Interviewer: The binder covers a stretch of strands on a YdhG-like domain-containing protein, along with neighbouring loops and one side of a helix.

The target sequence is: MNKKVLEYINKQKPSQKEIIERLRDIILRTYPDIEEELKMGVPWYEGKYYIVGLKDHVNLGFSIEGLSEEEKKLFEGTGKTMKHIKIFSPEEINEEKIVKLLKVVRKV

The starting binder, a nanobody, is: QLQLVESGGGLVQAGGSMRLSCAASGSGSYDFSGWHRQAPGKQRELVAAIVSEYADYDDSVKGRFTISRDNTKNTVYLQMNSLKVEDTAVYYCARGDLDDPEWGYWGQGTQVTVSS

Computed backbone of the complex, before any changes:
């Protein structure tokens, strides 16, 4: 349990906090042994995922290393190493979809 | 190419205050800003970071340092209060894009020296 990550979460606005807590919970339940750290001011998960609270949404970041062009289309952004999905409210969180995306990235 | 220029460093007595500025110019996309420092013989360490409206700090500076930004001037600040001799270091500002997750843009650094 990383105290700096918990501190980051507790500073968030209520809606962003709820989104981040649910995303973090999904990641940790899917991969119970995944390493969590606060890096560059936000939660990171073994360089594969990040979570960032923004003004009106939360981005869940995903490593795109090794993904096919078709798989990269599942994500948003122009990054070369990471892409993301945007989540504007807790109601948008579909756990089955999130788990599927996590597993696309952490294959092998 | 984004350019970052630090200013505001110098010599200050322990217990004093100093404000660093980091002005950005040129083109580039970034989501977050941070201040790092490197004391002689030590590795560079993150001191403060700001993403959107949320700031985070290293434990050694909490309550004494404040990071802030003025988006109209494309400038990030580090207000340093209650300075200690151990705060002596070269301070660097940096900008980054989480989707290319290394700190991609760095300033040249500004020396902060805290005398007892």
């Amino acid at each position: 349990m990383n105290k700096k990550v918990l501190e980051y979460i507790n500073k968030q606005k209520p809606s962003q906090k709820e989104i981040i807590e649910r995303l973090r919970d999904i990641i940790l339940r899917t991969y119970p042994d995944i390493e969590e750290e606060l890096k560059m001011g936000v939660p990171w998960y073994e360089g594969k995922y990040y979570i960032v609270g923004l003004k009106d949404h939360v981005n869940l970041g995903f490593s795109i290393e090794g993904l096919s062009e078709e798989e990269k289309k599942l994500f948003e952004g122009t990054g070369k190493t990471m892409k993301h999905i945007k989540i504007f409210s807790p109601e948008e969180i579909n756990e089955e979809k999130i788990v599927k995306l996590l597993k696309v990235v952490r294959k092998v | 190419q984004l350019q970052l220029v630090e200013s505001g460093g110098g010599l200050v007595q322990a217990g004093g205050s100093m404000r660093l500025s980091c002005a950005a110019s040129g083109s580039g996309s970034y989501d977050f800003s941070g201040w790092h420092r490197q004391a002689p013989g030590k590795q560079r360490e993150l001191v403060a970071a700001i993403v959107s409206e949320y700031a985070d700090y290293d434990d050694s500076v909490k309550g004494r340092f404040t990071i802030s930004r003025d988006n109209t001037k494309n400038t990030v600040y580090l207000q340093m209060n209650s300075l200690k001799v151990e705060d002596t270091a070269v301070y660097y500002c940096a900008r980054g894009d989480l989707d290319d997750p290394e700190w991609g843009y760095w300033g040249q650094g500004t020396q902060v020296t805290v005398s007892s």

How do they meet?

Designer: Of the nanobody's binding loops, CDR1 touches target Met40, CDR2 reaches the end of the helix around target Lys11, and CDR3 lies across the strands and the loop around target Thr81. Numbering is sequential along each chain, with no antibody scheme. The structures and binding effects are all computed, not measured, and may be mistaken.

Interviewer: Is the Asp99Ser mutant worse at binding than the starting nanobody?

Designer: Yes, it is predicted to be worse. Asp99 in CDR3 hydrogen-bonds to target Tyr50 and His84, while its backbone bonds to target Thr81 and Met82. Serine is shorter and uncharged, so it probably cannot sustain that network, though the mutant has no reliable pose to confirm this. The start remains the current lead.

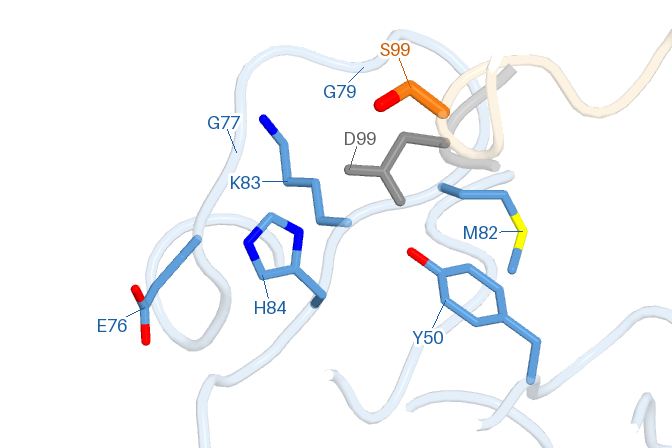
Asp99Ser near target Tyr50, Met82 and His84, with the old side chain gray, the new one orange and target residues blue. In every panel, a dashed line is a polar contact in that particular model; the text follows the consensus of the predictions, so the two can differ.

Interviewer: Do Leu98Trp and Asp99Met make a better or a worse binder?

Designer: A worse one, by prediction. Leu98 in CDR3 rests on a hydrophobic patch of target Val42, Tyr50 and Val52. Tryptophan may crowd it, and methionine lacks aspartate's hydrogen-bonding oxygens. The mutant's placement is uncertain, and either substitution could be responsible.

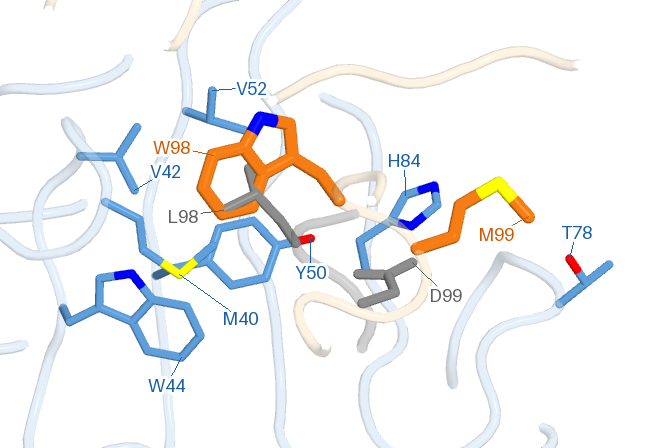
Leu98Trp and Asp99Met with target Val42, Tyr50, Val52 and His84.

Interviewer: With Tyr57Ile, Asp99Trp and Asp100Tyr, would the binder hold on more firmly?

Designer: No, less firmly in the prediction, with no dependable pose. Tyr57 in CDR2 has no steady contact to lose, but Asp100 bonds to the backbone of target Lys80 and Thr81. Replacing both aspartates with aromatic rings plausibly disrupts this polar attachment.

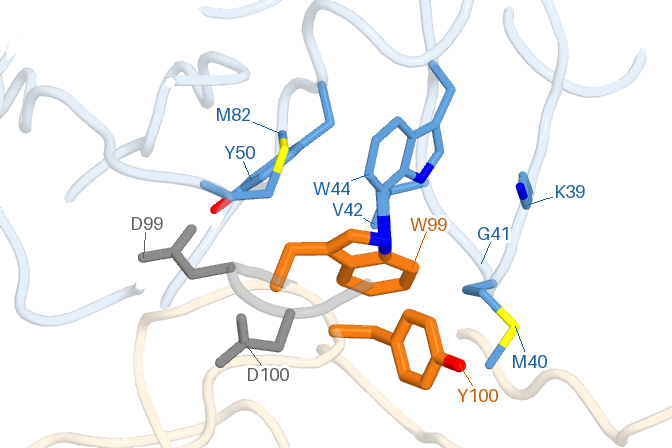
Asp99Trp and Asp100Tyr with target Met40, Trp44, Tyr50 and Met82.

Interviewer: How does Pro101Gly stack up against the current lead?

Designer: Roughly level in predicted binding, so it is not kept. Pro101 in CDR3 sits against target Trp44 and Met82, whereas glycine only grazes the surface. New backbone hydrogen bonds from binder Asp99 and Asp100 to target Thr81 may offset the lost contacts.

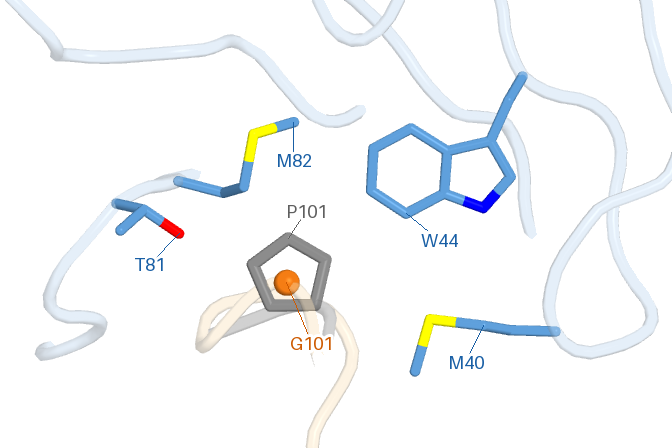
Pro101Gly with target Met40, Trp44, Thr81 and Met82.

Interviewer: Say we introduce Ser52Asn, Tyr57Asp and Pro101Thr. Gain, loss or no real change?

Designer: No real change is predicted, and the current lead stays. In CDR2, position 52 loosens its contact with target Leu54, while Asp56 and the backbone of Asp57 pick up target Lys4. Thr101 keeps target Met82 and trades packing against Trp44 for a hydrogen bond to Thr81. These effects may cancel.

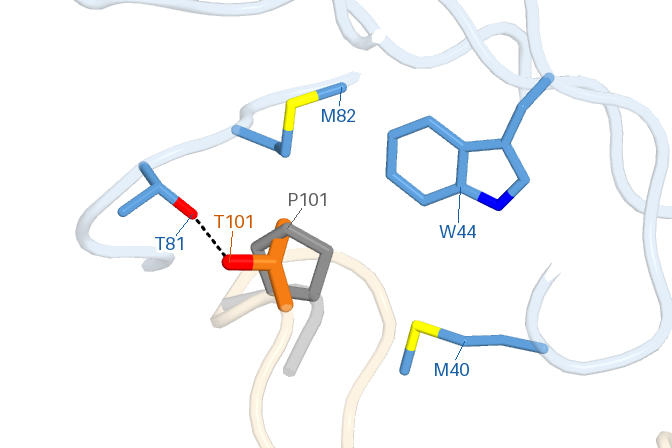
Pro101Thr with target Trp44, Thr81 and Met82.

Interviewer: Is the mutant with Asp99His and Asp100Glu worse than the current lead?

Designer: Yes, it is computed to be worse, and its position on the target is unresolved. Glutamate keeps the charge at 100 but may overreach the target backbone, while histidine removes the carboxylate facing target Tyr50 and His84.

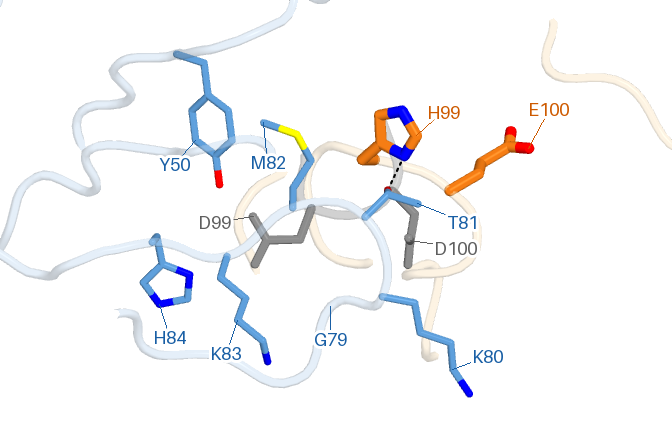
Asp99His and Asp100Glu with target Tyr50, Lys80, Thr81 and His84.

Interviewer: Would you expect a better or a worse binder from Leu98Met, Asp99Tyr and Pro101Ser?

Designer: A worse one is expected, without a trustworthy pose. The packing residues on both sides of the aspartate pair change, but losing Asp99 is the feature shared by every weaker mutant so far.

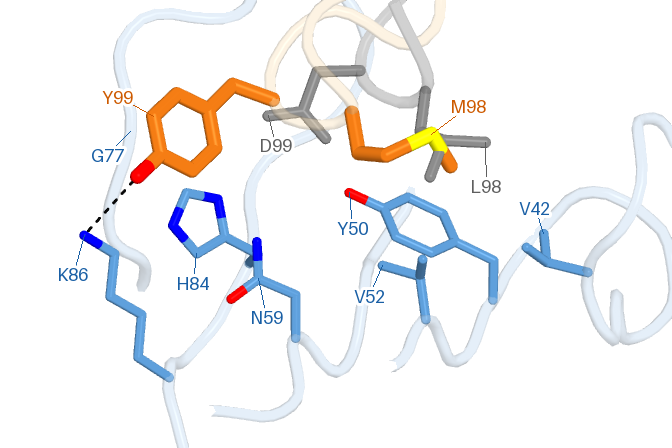
Leu98Met and Asp99Tyr with target Val42, Tyr50, Val52 and His84.

Interviewer: Would Tyr54Asp, Asp56Ile and Glu102Val give a firmer hold?

Designer: No, the modelled hold is weaker and the geometry uncertain. Tyr54 in CDR2 lies against target Lys11 and Gln12 and bonds to the backbone of Lys13, a reach aspartate probably cannot match. Binder Asp56 sits near the like-charged target Glu7, and binder Glu102 only skims the surface, so I suspect the tyrosine, though it is not isolated.

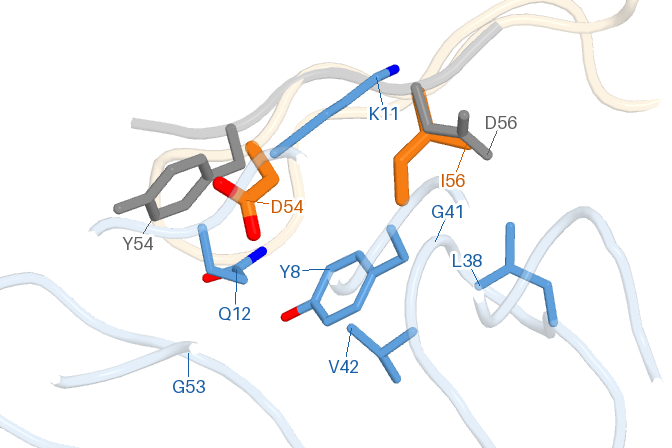
Tyr54Asp and Asp56Ile, laid onto the earlier pose, with target Tyr8, Lys11, Gln12 and Leu38.

Interviewer: How does Asp97Arg with Trp103Val compare with the current lead?

Designer: Far ahead in predicted binding. Asp97 in CDR3 has no steady contact, but the longer arginine reaches target Thr78 and hydrogen-bonds to it. Val103 gives up tryptophan's packing on target Met40. The new bond is a plausible source of the gain, although the substitutions arrive together. Both carry forward in the current lead.

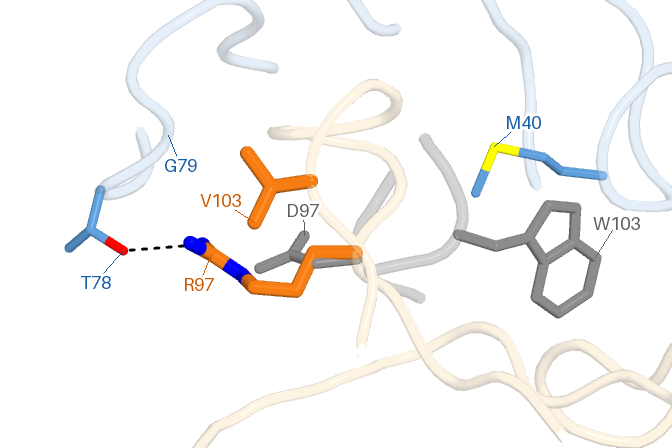
Asp97Arg and Trp103Val with target Met40, Thr78 and Gly79.

Interviewer: Suppose we add Val51Tyr and Asp100Gly. Gain, loss or no real change?

Designer: A large predicted loss, with no settled pose. In the current lead, Val51 of CDR2 touches target Val42, where tyrosine may not fit. Asp100 rests on target Gly79 and bonds to the backbone of Lys80. Glycine removes that side chain and may loosen the loop.

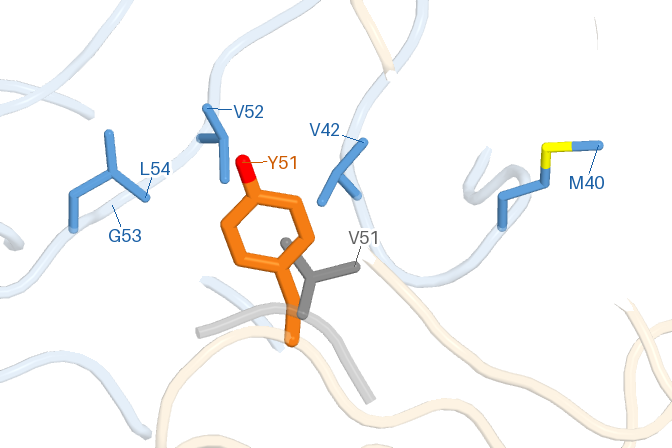
Val51Tyr with target Met40, Val42, Val52 and Leu54.

Interviewer: Is the mutant with Phe32Ile and Leu98Val worse at binding?

Designer: Yes, far worse in the prediction. Phe32 in CDR1 leans on target Met40, and Leu98 now spans target Met40, Val42, Tyr50 and Val52. Both replacements are hydrophobic but smaller, and branch closer to the backbone, so shape may matter. No reliable pose shows how.

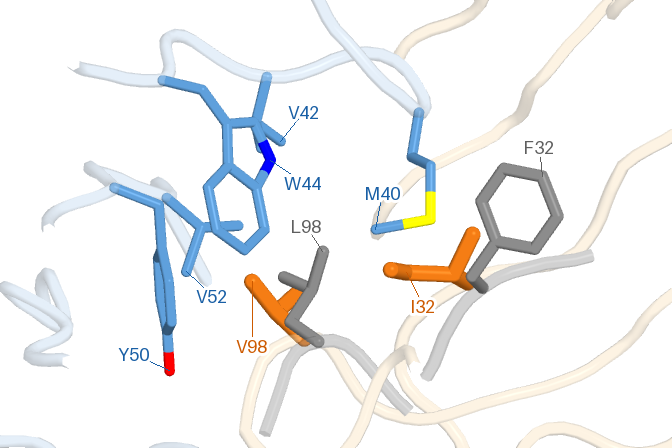
Phe32Ile and Leu98Val with target Met40, Val42, Tyr50 and Val52.

Interviewer: Do Asp99Trp, Asp100Asn and Pro101Tyr turn it into a better or a worse binder?

Designer: A much worse one, as computed, and it cannot be placed with confidence. Large rings replace the aspartate facing target His84 and the compact proline against target Trp44, probably costing both hydrogen bonds and fit.

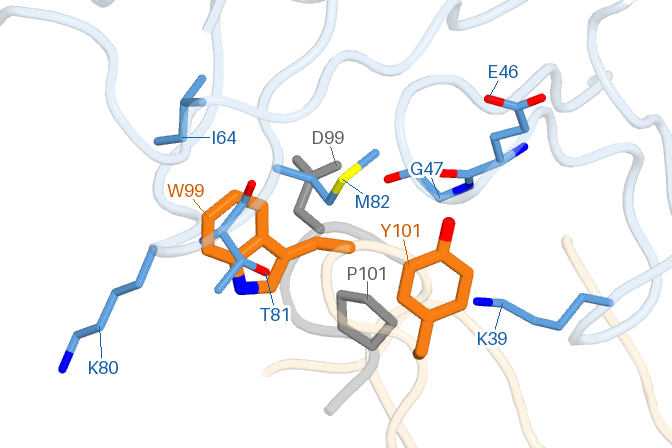
Asp99Trp and Pro101Tyr, laid onto the earlier pose, with target Lys80, Thr81 and Met82.

Interviewer: With Asp56Thr, would the binder hold on more firmly?

Designer: Yes, it is predicted to hold more firmly. Both residues pack against target Leu38, so the contacts do not explain the gain. A neutral side chain with a methyl group may suit that hydrophobic neighbour better than a charge does. Thr56 joins Arg97 and Val103 in the current lead.

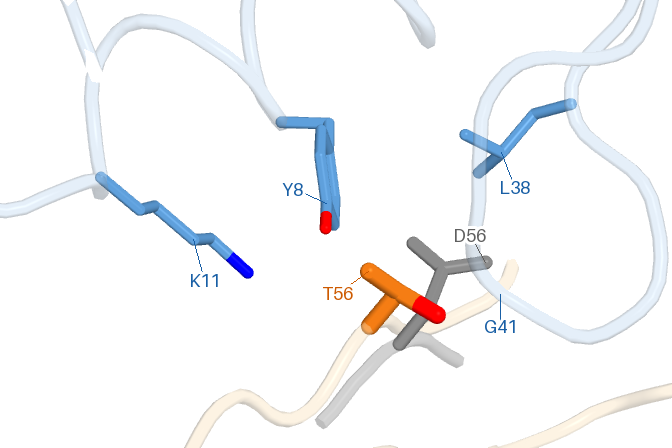
Asp56Thr with target Tyr8, Lys11, Leu38 and Gly41.

Interviewer: Where does Leu98Asp with Asp100Met stand against the current lead?

Designer: Far behind in modelled binding. Asp98 leaves the hydrophobic patch and bonds to target Thr78, while Met100 packs against target Gly79 and Met82 without the bond to Lys80. The binder shifts, its Arg97 loses target Thr78, and its Asp99 loses bonds to target Tyr50 and Thr81. The patch probably disfavors a charge, though both substitutions may contribute.

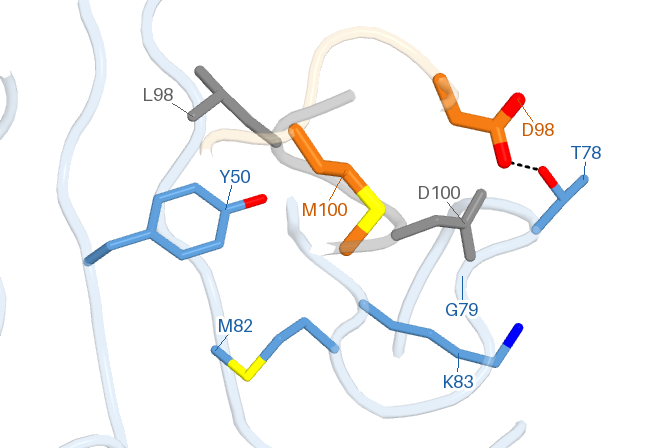
Leu98Asp and Asp100Met, with the old binder laid onto the new pose, near target Tyr50, Thr78, Gly79 and Met82.

Interviewer: Say we put in Val51Leu and Tyr54Phe. Does binding gain, lose or stay level?

Designer: A large loss is predicted. Leu51 still touches target Val42. Phe54 keeps target Lys11 but loses Gln12 and the bond to the Lys13 backbone, and neighbouring binder residues Ala55 and Thr56 lose contacts too. That suggests the tyrosine hydroxyl helps seat CDR2, although the larger leucine could also displace it.

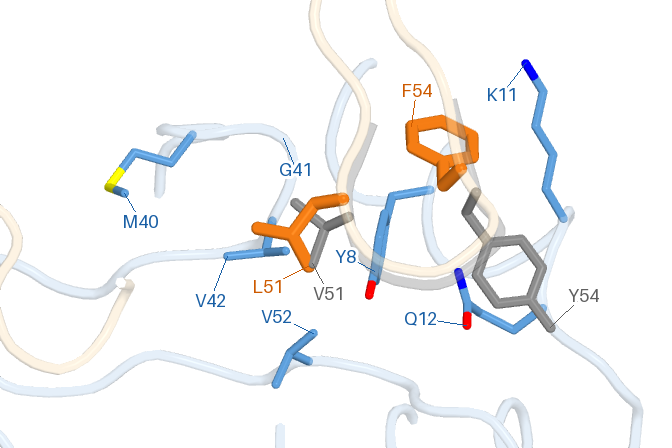
Val51Leu and Tyr54Phe with target Lys11, Gln12, Val42 and Val52.

Interviewer: Is the mutant carrying Ala49Tyr and Asp100His worse than the current lead?

Designer: Yes, far worse by prediction. Ala49 in CDR2 hardly reaches target Gly41, whereas tyrosine packs against it and Met40. His100 touches target Lys80 but no longer bonds to its backbone. New contacts appear elsewhere, including a salt bridge from binder Asp59 to target Lys4, so the lost bond or crowding at 49 may outweigh them.

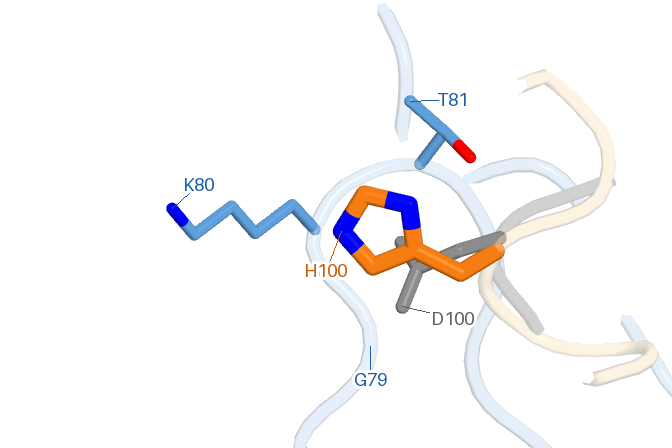
Asp100His with target Gly79, Lys80 and Thr81.

Interviewer: Does Val103Trp alone make a better or a worse binder?

Designer: A far worse one in the prediction. Tryptophan regains the packing on target Met40 that valine lacks, but binder Asp99 loses its backbone bond to target Thr81. In these surroundings, the large ring may pull CDR3 out of position.

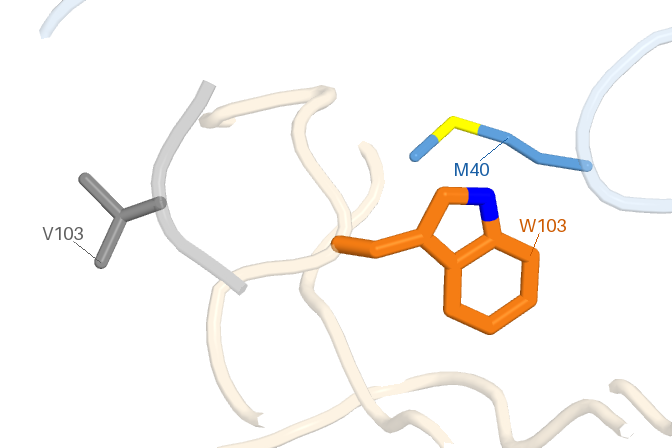
Val103Trp beside target Met40, with the old binder laid onto the new pose.

Interviewer: Would Phe32Ala, Pro101Ala and Glu102Lys tighten the hold?

Designer: No, the computed hold is much weaker, with no convincing pose. The alanines trim side chains that cover target Met40, Trp44 and Met82, perhaps leaving too little packing. Binder Glu102 has no steady contact, but reversing its charge near a lysine-bearing target loop could also hurt.

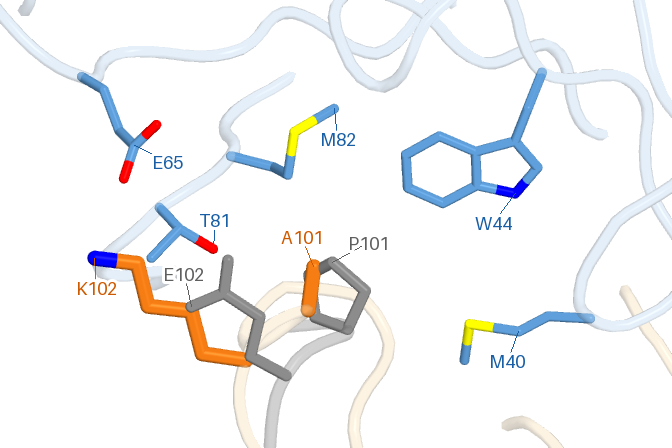
Pro101Ala and Glu102Lys, laid onto the earlier pose, with target Met40, Trp44, Glu65 and Met82.

Interviewer: How do Phe32Ala, Pro101Ala and Val103Trp together stack up against the current lead?

Designer: Ahead of it in predicted binding, and all three are kept. Ala32 only brushes target Met40, which Trp103 now covers, and Ala101 retains target Trp44 but not Met82. Binder Asp99 and Asp100 gain backbone bonds to target Thr81. Since Val103Trp alone fares so poorly, I infer that one or both alanines let the loop accommodate the ring.

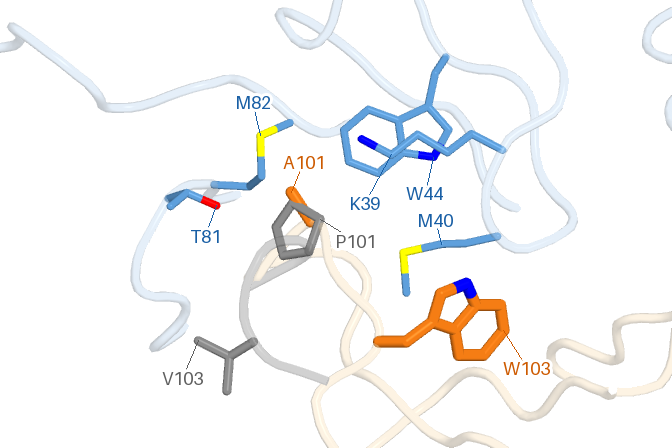
Pro101Ala and Val103Trp with target Met40, Trp44, Thr81 and Met82.

Interviewer: Which design ranks best overall?

Designer: That one, with predicted binding far better than the start's and a confidently modelled interface. It carries Phe32Ala, Asp56Thr, Asp97Arg and Pro101Ala, with position 103 back to tryptophan.

Its sequence is: QLQLVESGGGLVQAGGSMRLSCAASGSGSYDASGWHRQAPGKQRELVAAIVSEYATYDDSVKGRFTISRDNTKNTVYLQMNSLKVEDTAVYYCARGRLDDAEWGYWGQGTQVTVSS

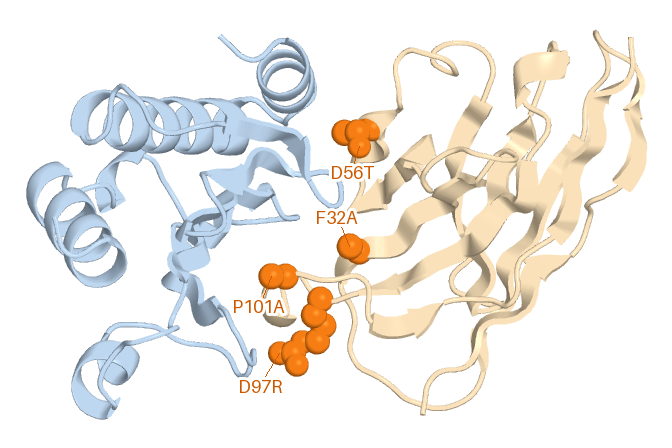
The whole final complex, with the target pale blue, the binder pale orange and side chains that differ from the start as orange spheres.

Interviewer: What does this target want from a binder?

Designer: The predictions favor a CDR3 that combines hydrophobic fit with hydrogen bonds. That means leucine at 98 on the target's Val42, Tyr50 and Val52 patch, aspartate at 99 facing target Tyr50 and His84, aspartate at 100 against the target Lys80 backbone, and arginine at 97 reaching target Thr78. The case for Asp99 is clearest, since the others change only in combination.

In CDR2, they favor a compact valine at 51, tyrosine with its hydroxyl at 54, and threonine over aspartate at 56. Position 101 can take small side chains. Target Met40 is best covered by an aromatic ring, from binder Phe32 or Trp103, and the tryptophan comes out ahead when paired with alanines at 32 and 101.

The predictions argue against replacing either aspartate at 99 and 100, putting a charge at 98, or adding bulk that gains packing at the expense of hydrogen bonds to the target loop around Thr81.